# Design review of a minibinder against a NadR/Ttd14 AAA domain-containing protein

Target, a NadR/Ttd14 AAA domain-containing protein from the Patescibacteria group, possibly a single domain of it: MRIAIIGSHGVGKTTLSVKLSDYFGFARIPDIVREAHEKKFIINEETPPESQFWILSKMIELERNTLESWIADKTLFDNIIYGNVILKDQKVKDVIADIVIKEARYDVMLYLPIEFAIADDGLRSLNAEFQAQIDRSYIEFLDKNNFQYQIVRGTVEERFQQALQIIEPLLRPSSQDESANGLPEELVEEAII

Starting binder, 80 residues: MSEEIYEKLKEYLSEPERRFFDIILRLAKRLKNMPKEQREKMEDALRFLFFLFMTVDPEIMERLFDILEEYFEKIERESR

Folding the sequences together gives this model.
């Protein structure tokens, strides 16, 4: 099972990801952007194309090749949403978007909205504006491309309980008969041949 | 060693495959000055990037090649 926790930065995605990972015993997809920063890759508004495509390809590789159930709180969508704000070359942005839309596969998408309005006292509101811009851009992107997502909100414990109610029903495997899940019996027999 | 192998196989590759390997070789030259741990991660990602290019829509692949080639040409000009 592939679980994506999505939304703007600073909304508590990592906290929820850790709690769900501990509860279900699921793997967590490594934060490739943080790892690249720690290894002193150049990652800023002038990130070279090779570094950008390295990050994208490594994230895709991890998602495809991690065979156990997993949770990611940094996802392929971040490449589009943050790239649209940070990157200047429209050709690069368009190619990233097309690759991400083709490659992103998540069984559950949990969206974390911004829970508190940040008071506008002038100069300190710039980080709040960026956070809000990302939040709006995320929802617009998901809706435009018809991605299915579910919003979880409230306290850490409330978000966790809402996530459990969404995820737990999906963990009931079709233990002995996959054809019972909507595949016609004749198609199953042909696939066996 | 990789360059020698590429020269031997070059005539058996399609034009898109030759183009991709040229990009990989140019990128590999840039990676030589990276710390070993960082270089190894990049090399693994490049192998997967090749797999991705072979499975992604050819039109997307061509746009990616154009971007990377333009970027490498710019860098090579500026490094003189």
């Amino acid at each position: 099972m592939r679980i994506a926790i999505i939304g703007s930065h600073g909304v508590g995605k990592t906290t929820l990801s850790v709690k769900l990972s501990d509860y279900f015993g699921f793997a967590r997809i490594p934060d490739i952007v943080r790892e690249a920063h720690e290894k002193k890759f150049i990652i800023n508004e002038e990130t070279p194309p090779e570094s950008q495509f390295w990050i994208l390809s490594k994230m895709i590789e991890l998602e495809r090749n991690t065979l156990e159930s997993w949770i990611a709180d940094k996802t392929l969508f971040d490449n589009i949403i943050y790239g649209n704000v940070i990157l200047k070359d429209q050709k690069v942005k368009d190619v990233i978007a097309d690759i991400v839309i083709k490659e992103a596969r998540y069984d559950v998408m949990l969206y974390l909205p911004i829970e508190f309005a940040i008071a506008d006292d002038g100069l300190r509101s710039l980080n709040a504006e960026f956070q809000a811009q990302i939040d709006r851009s995320y929802i617009e992107f998901l809706d435009k491309n018809n991605f299915q997502y579910q919003i979880v909100r409230g306290t850490v414990e409330e978000r966790f309980q809402q996530a459990l109610q969404i995820i737990e029903p999906l963990l009931r495997p079709s233990s002995q008969d996959e054809s019972a899940n909507g595949l016609p019996e004749e198609l199953v027999e042909e696939a066996i041949i | 060693m990789s360059e020698e192998i590429y020269e031997k196989l070059k005539e058996y590759l399609s034009e898109p495959e030759r183009r991709f390997f040229d990009i990989i070789l140019r990128l590999a030259k840039r990676l030589k000055n990276m710390p070993k741990e960082q270089r190894e991660k990049m090399e693994d990602a490049l192998r997967f990037l090749f797999f991705l290019f072979m499975t992604v829509d050819p039109e997307i692949m061509e746009r990616l090649f154009d971007i990377l080639e333009e970027y490498f040409e710019k860098i090579e000009r500026e490094s003189r």

The site was a largely helical surface where charged side chains bordered the target's nonpolar F53, W54, I60, V95 and I99. Binder helix 3 ran from target K39 past W54 to R64, helix 4 lay across target P49, F53 and the stretch from K91 to I99, and helix 2 reached target E50. All complexes described here were modelled, and every binding outcome was predicted from those models rather than measured.

Each candidate was made from the best design so far, called the reference, and compared with it. All substitutions were in the binder.

## Helices 3 and 4 across the site

The first candidate combined F to W at position 48 with I to N at position 67, and predicted binding was greatly reduced. Binder F48 had rested against target S57, I60, E61 and R64, while binder I67 had covered a mostly nonpolar patch including target F53, V92 and V95. The candidate could not be placed reliably. Extra bulk at 48 or a polar amide at 67 could have been responsible.

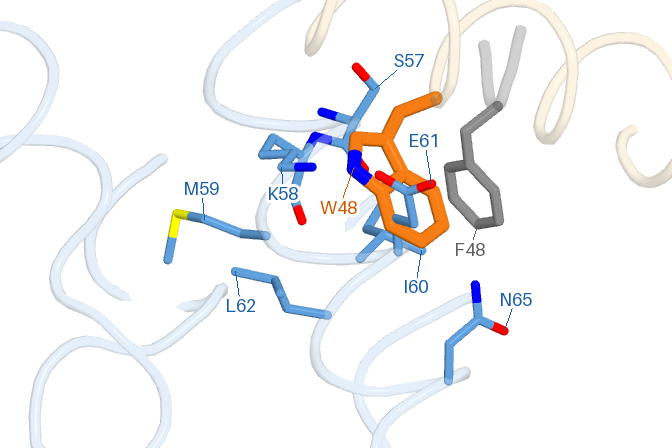
F to W at position 48, laid onto the earlier pose near target S57, I60 and E61, with the old side chain gray, the new one orange and target residues blue. Here and below, any dashes link polar atoms that lie close in one sampled model; the description keeps to bonds found in a majority of the models.

Q to N at position 38 with R to P at position 63 also gave far weaker predicted binding. Binder Q38 had hydrogen-bonded to the backbone of target K39, and binder R63 had formed a salt bridge with target D98. Again no dependable pose emerged. Proline cannot make that bridge and probably disturbed helix 4, although the shorter amide may have contributed.

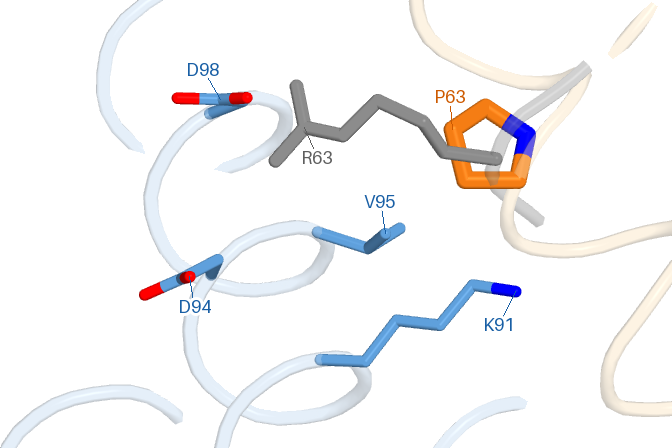
R to P at position 63, with target K91, D94, V95 and D98.

Predicted binding improved with K to T at position 41 and F to W at position 51. Binder K41 had paired with target E35 and touched K39 and W54; threonine instead hydrogen-bonded to target K39 and lay against F41. The larger ring at 51 kept its contact with target R64 and extended to I60, plausibly burying more nonpolar surface. Neither substitution was tested alone, and both entered the reference.

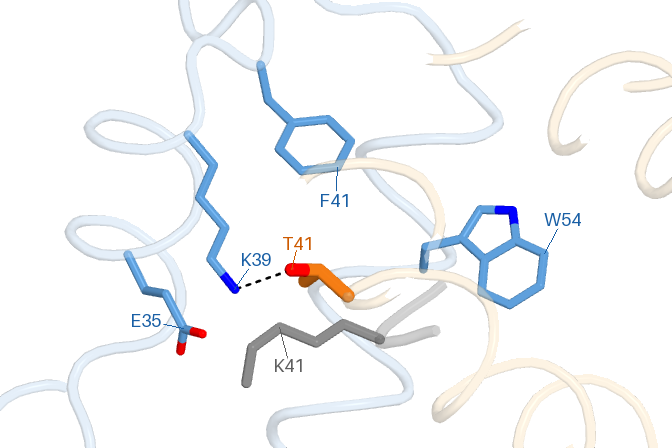
K to T at position 41, with target E35, K39, F41 and W54.

With R to A at position 30 and E to G at position 37, predicted affinity decreased, and the reference stood. Alanine removed a salt bridge to target E50. Binder E37 had only grazed target K39, so glycine sacrificed little direct contact, but it may have loosened helix 3, where M42 lost target W54.

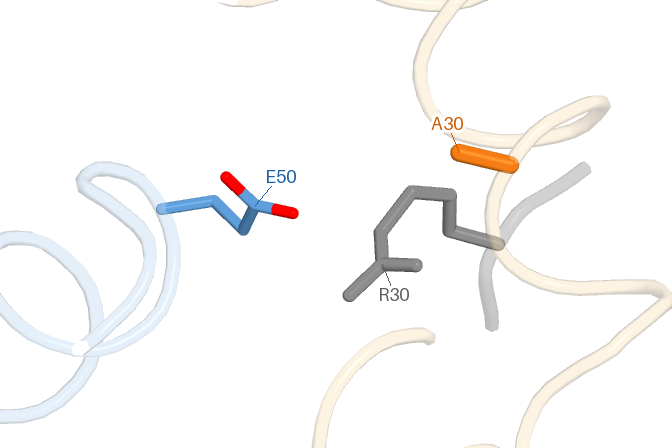
R to A at position 30, with target E50.

## Around target S57 and F53

F to Q at position 48 together with V to I at position 56 made predicted binding stronger, and both were carried forward. Where phenylalanine had simply leaned on target S57 and E61, glutamine hydrogen-bonded to both and also touched W54 and K58. An amide seemed well suited to these polar neighbours. Binder V56 had scarcely reached target K102, whereas isoleucine settled against target E103. The whole pose also shifted, breaking the bridge from binder R30 to target E50, so the gain could not be assigned to glutamine alone.

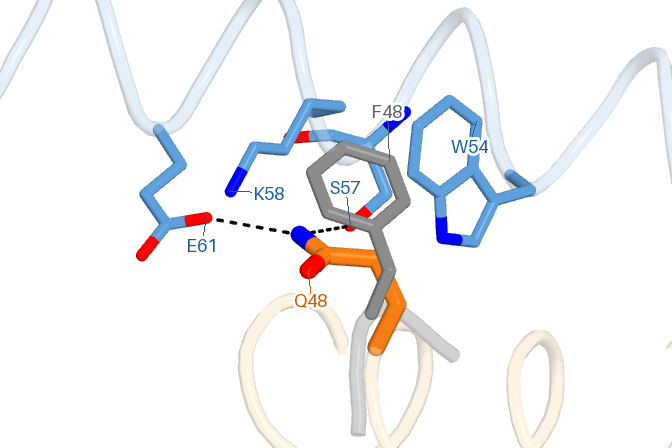
F to Q at position 48, with target W54, S57, K58 and E61 and the old binder laid onto the new pose.

The next candidate carried W to Y at position 51 and I to H at position 56; predicted binding was reduced, and neither was kept. Tyrosine retained target E61 and R64 but lost I60, perhaps because its ring was smaller. Histidine met target I99 and K102 in place of E103, an exchange whose separate effect was unknown.

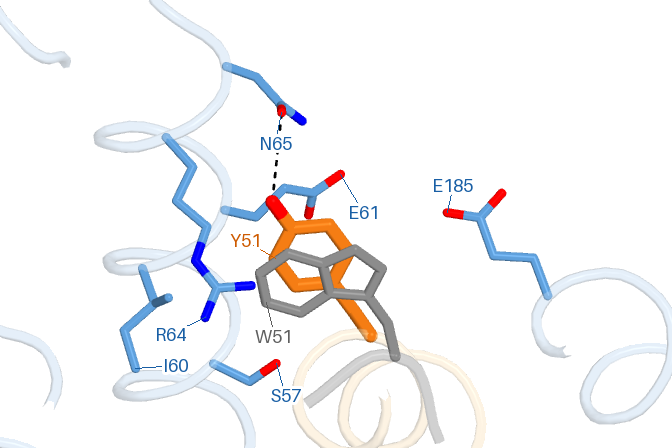
W to Y at position 51, near target I60, E61 and R64, with the old binder laid onto the new pose.

Predicted affinity decreased sharply with L to V at position 52 and I to V at position 67, and both were dropped. Position 52 still touched target S57 and I60. At 67, however, valine kept only target K91 and V92, losing P49, F53 and V95. Binder Q48 also lost hydrogen bonds to target S57. The shorter side chains probably left the interface underfilled, at either position or both.

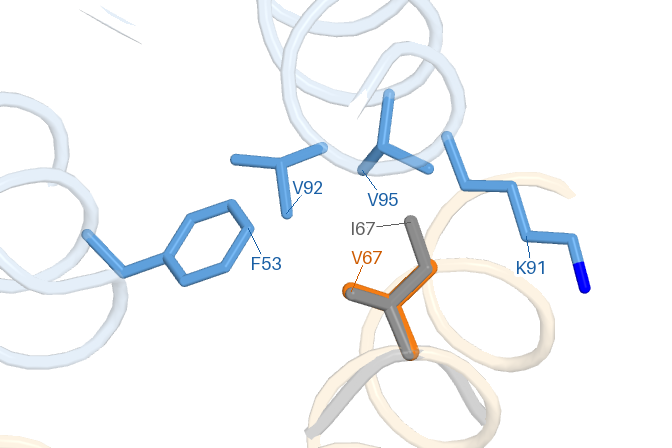
I to V at position 67, with target F53, K91, V92 and V95 and the old binder laid onto the new pose.

## Around target K39 and E50

T to D at position 41 with D to Y at position 44 weakened predicted binding, leaving the reference in place. Aspartate at 41 traded contacts with target K40 and F41 for a salt bridge to K39. Tyrosine at 44 left target F41 for W54 and K58, hydrogen-bonding to the latter. These attractive-looking contacts did not explain the result. The cost may have lain elsewhere, since binder M42 and A45 lost target E50 and binder L52 lost target I60.

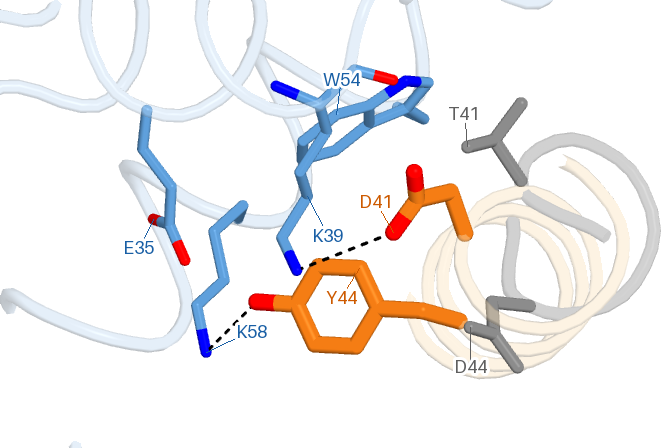
T to D at position 41 and D to Y at position 44, with target E35, K39, W54 and K58 and the old binder laid onto the new pose.

A single substitution, Q to R at position 38, increased predicted affinity and joined the reference. The glutamine by then had no stable partner, whereas arginine lay against target I42 and formed a salt bridge with E50. Its length and positive charge apparently outweighed some lost packing, including that of binder W51 against target R64.

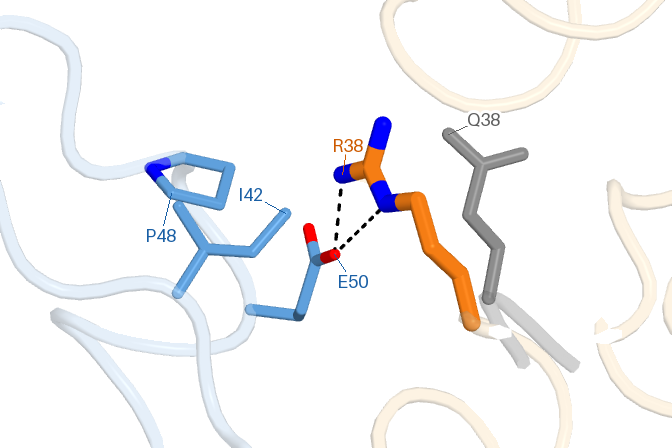
Q to R at position 38, with target I42, P48 and E50.

M to L at position 42 and Y to R at position 71 together improved predicted binding, and both were retained. Leucine touched target E50 as methionine had. Tyrosine had rested on target P48 and P49; arginine kept P49 and added another salt bridge to E50. Binder T41 also gained a hydrogen bond to the backbone of target K39. The charge pair was a plausible source of the gain, though it was not isolated from the leucine.

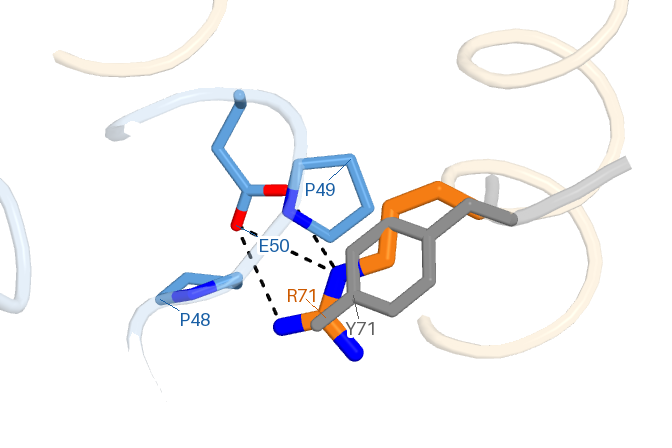
Y to R at position 71, with target P48, P49 and E50.

## The charged rim and the surface beyond it

Predicted binding was essentially unchanged by T to L at position 55 with I to V at position 60, so the reference stayed. Leucine remained against target R64 but could not keep threonine's hydrogen bonds to it. Valine held target D98 and I99 while losing K102. The lost contacts appeared dispensable or compensated, perhaps by binder I56 reaching target I99.

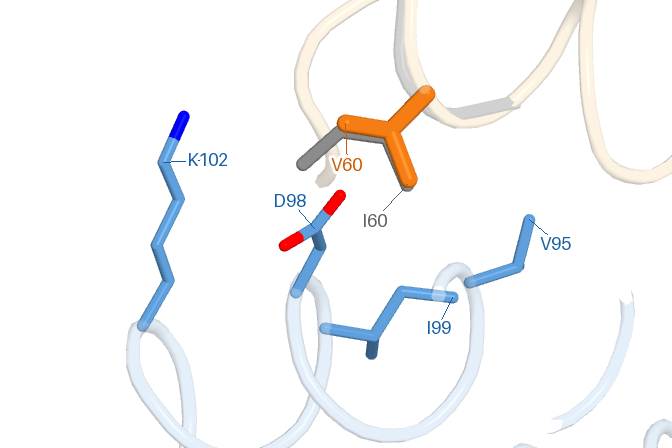
I to V at position 60, with target V95, D98, I99 and K102.

Pairing E to D at position 40 with T to L at position 55 left predicted affinity about the same, and neither was adopted. Neither acid at 40 had a lasting target contact. Leucine again gave up the hydrogen bonds to target R64, which suggested that packing alone served about as well there.

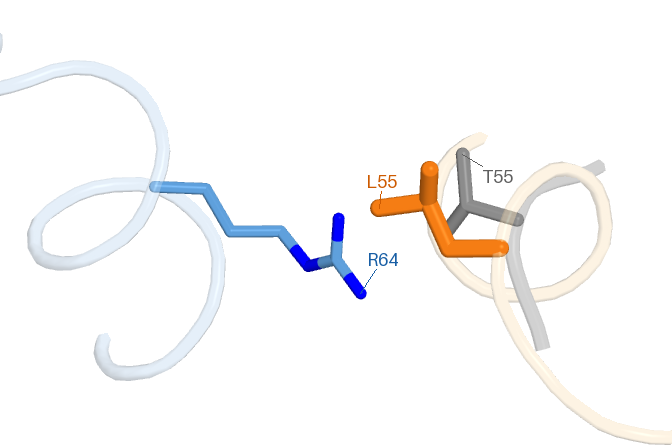
T to L at position 55, with target R64.

For L to I at position 42 with R to E at position 63, predicted binding was weaker, and the candidate was set aside. Isoleucine lost leucine's contact with target E50. Binder R63 had touched target V95 and paired with D98, whereas glutamate put a negative charge beside that aspartate. Repulsion was a likely contributor, alongside the lost packing.

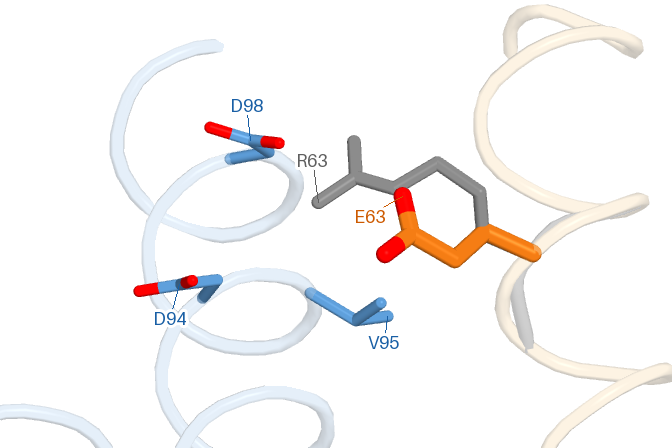
R to E at position 63, with target D94, V95 and D98.

N to K at position 33 made no appreciable difference to predicted binding and was not carried forward. This helix 2 position had no steady partner on the target with either side chain, so the added charge presumably had nothing to pair with.

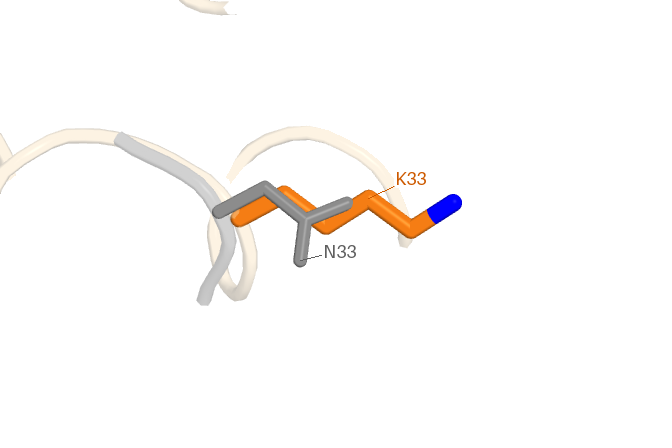
N to K at position 33, with no target residue close enough to be drawn.

R to E at position 38 with L to I at position 42 reduced predicted binding, and the reference was kept. Glutamate lost the salt bridge to target E50 and found no other partner, while isoleucine only brushed that residue. This fitted the earlier gain from arginine at 38, although isoleucine, which branches close to the backbone, may have shared the cost.

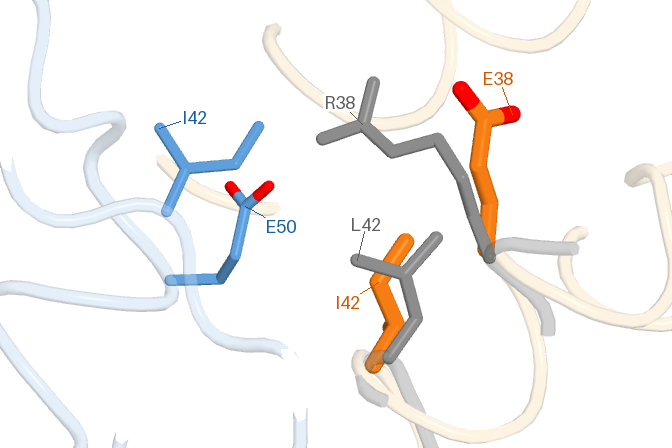
R to E at position 38 and L to I at position 42, with target I42 and E50.

## The whole interface

The best design overall carried R38, T41, L42, Q48, W51, I56 and R71. Its predicted binding was far stronger than that of the start, and its interface was modelled with confidence.

Its sequence: MSEEIYEKLKEYLSEPERRFFDIILRLAKRLKNMPKERRETLEDALRQLFWLFMTIDPEIMERLFDILEERFEKIERESR

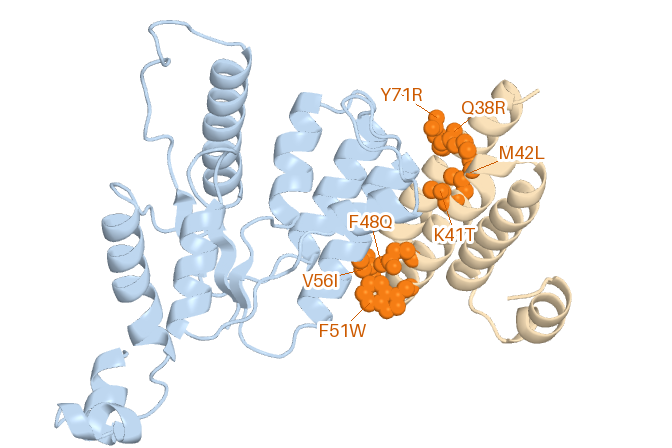
The final complex, with the target pale blue, the binder pale orange and side chains that differ from the start as orange spheres.

The predictions favored a binder whose helices 3 and 4 combined close packing with complementary charge. Target E50 was best met by long positive side chains, most clearly arginine at binder position 38 and probably at 71, while target D98 appeared to suit arginine at 63. Evidence from paired substitutions supported a hydrogen-bonding glutamine at 48 facing target S57 and E61, threonine at 41, a large aromatic ring at 51, leucines at 42 and 52, and isoleucines at 56 and 67, the latter covering target F53. Binder positions 33, 40, 55 and 60 tolerated what was tried.

With the same caution about pairs, the predictions disfavored shortening the side chains at 52 and 67, a polar residue at 67, tryptophan at 48, glycine at 37 or proline at 63 within the helices, isoleucine at 42, and acidic side chains at 38, 41 or 63.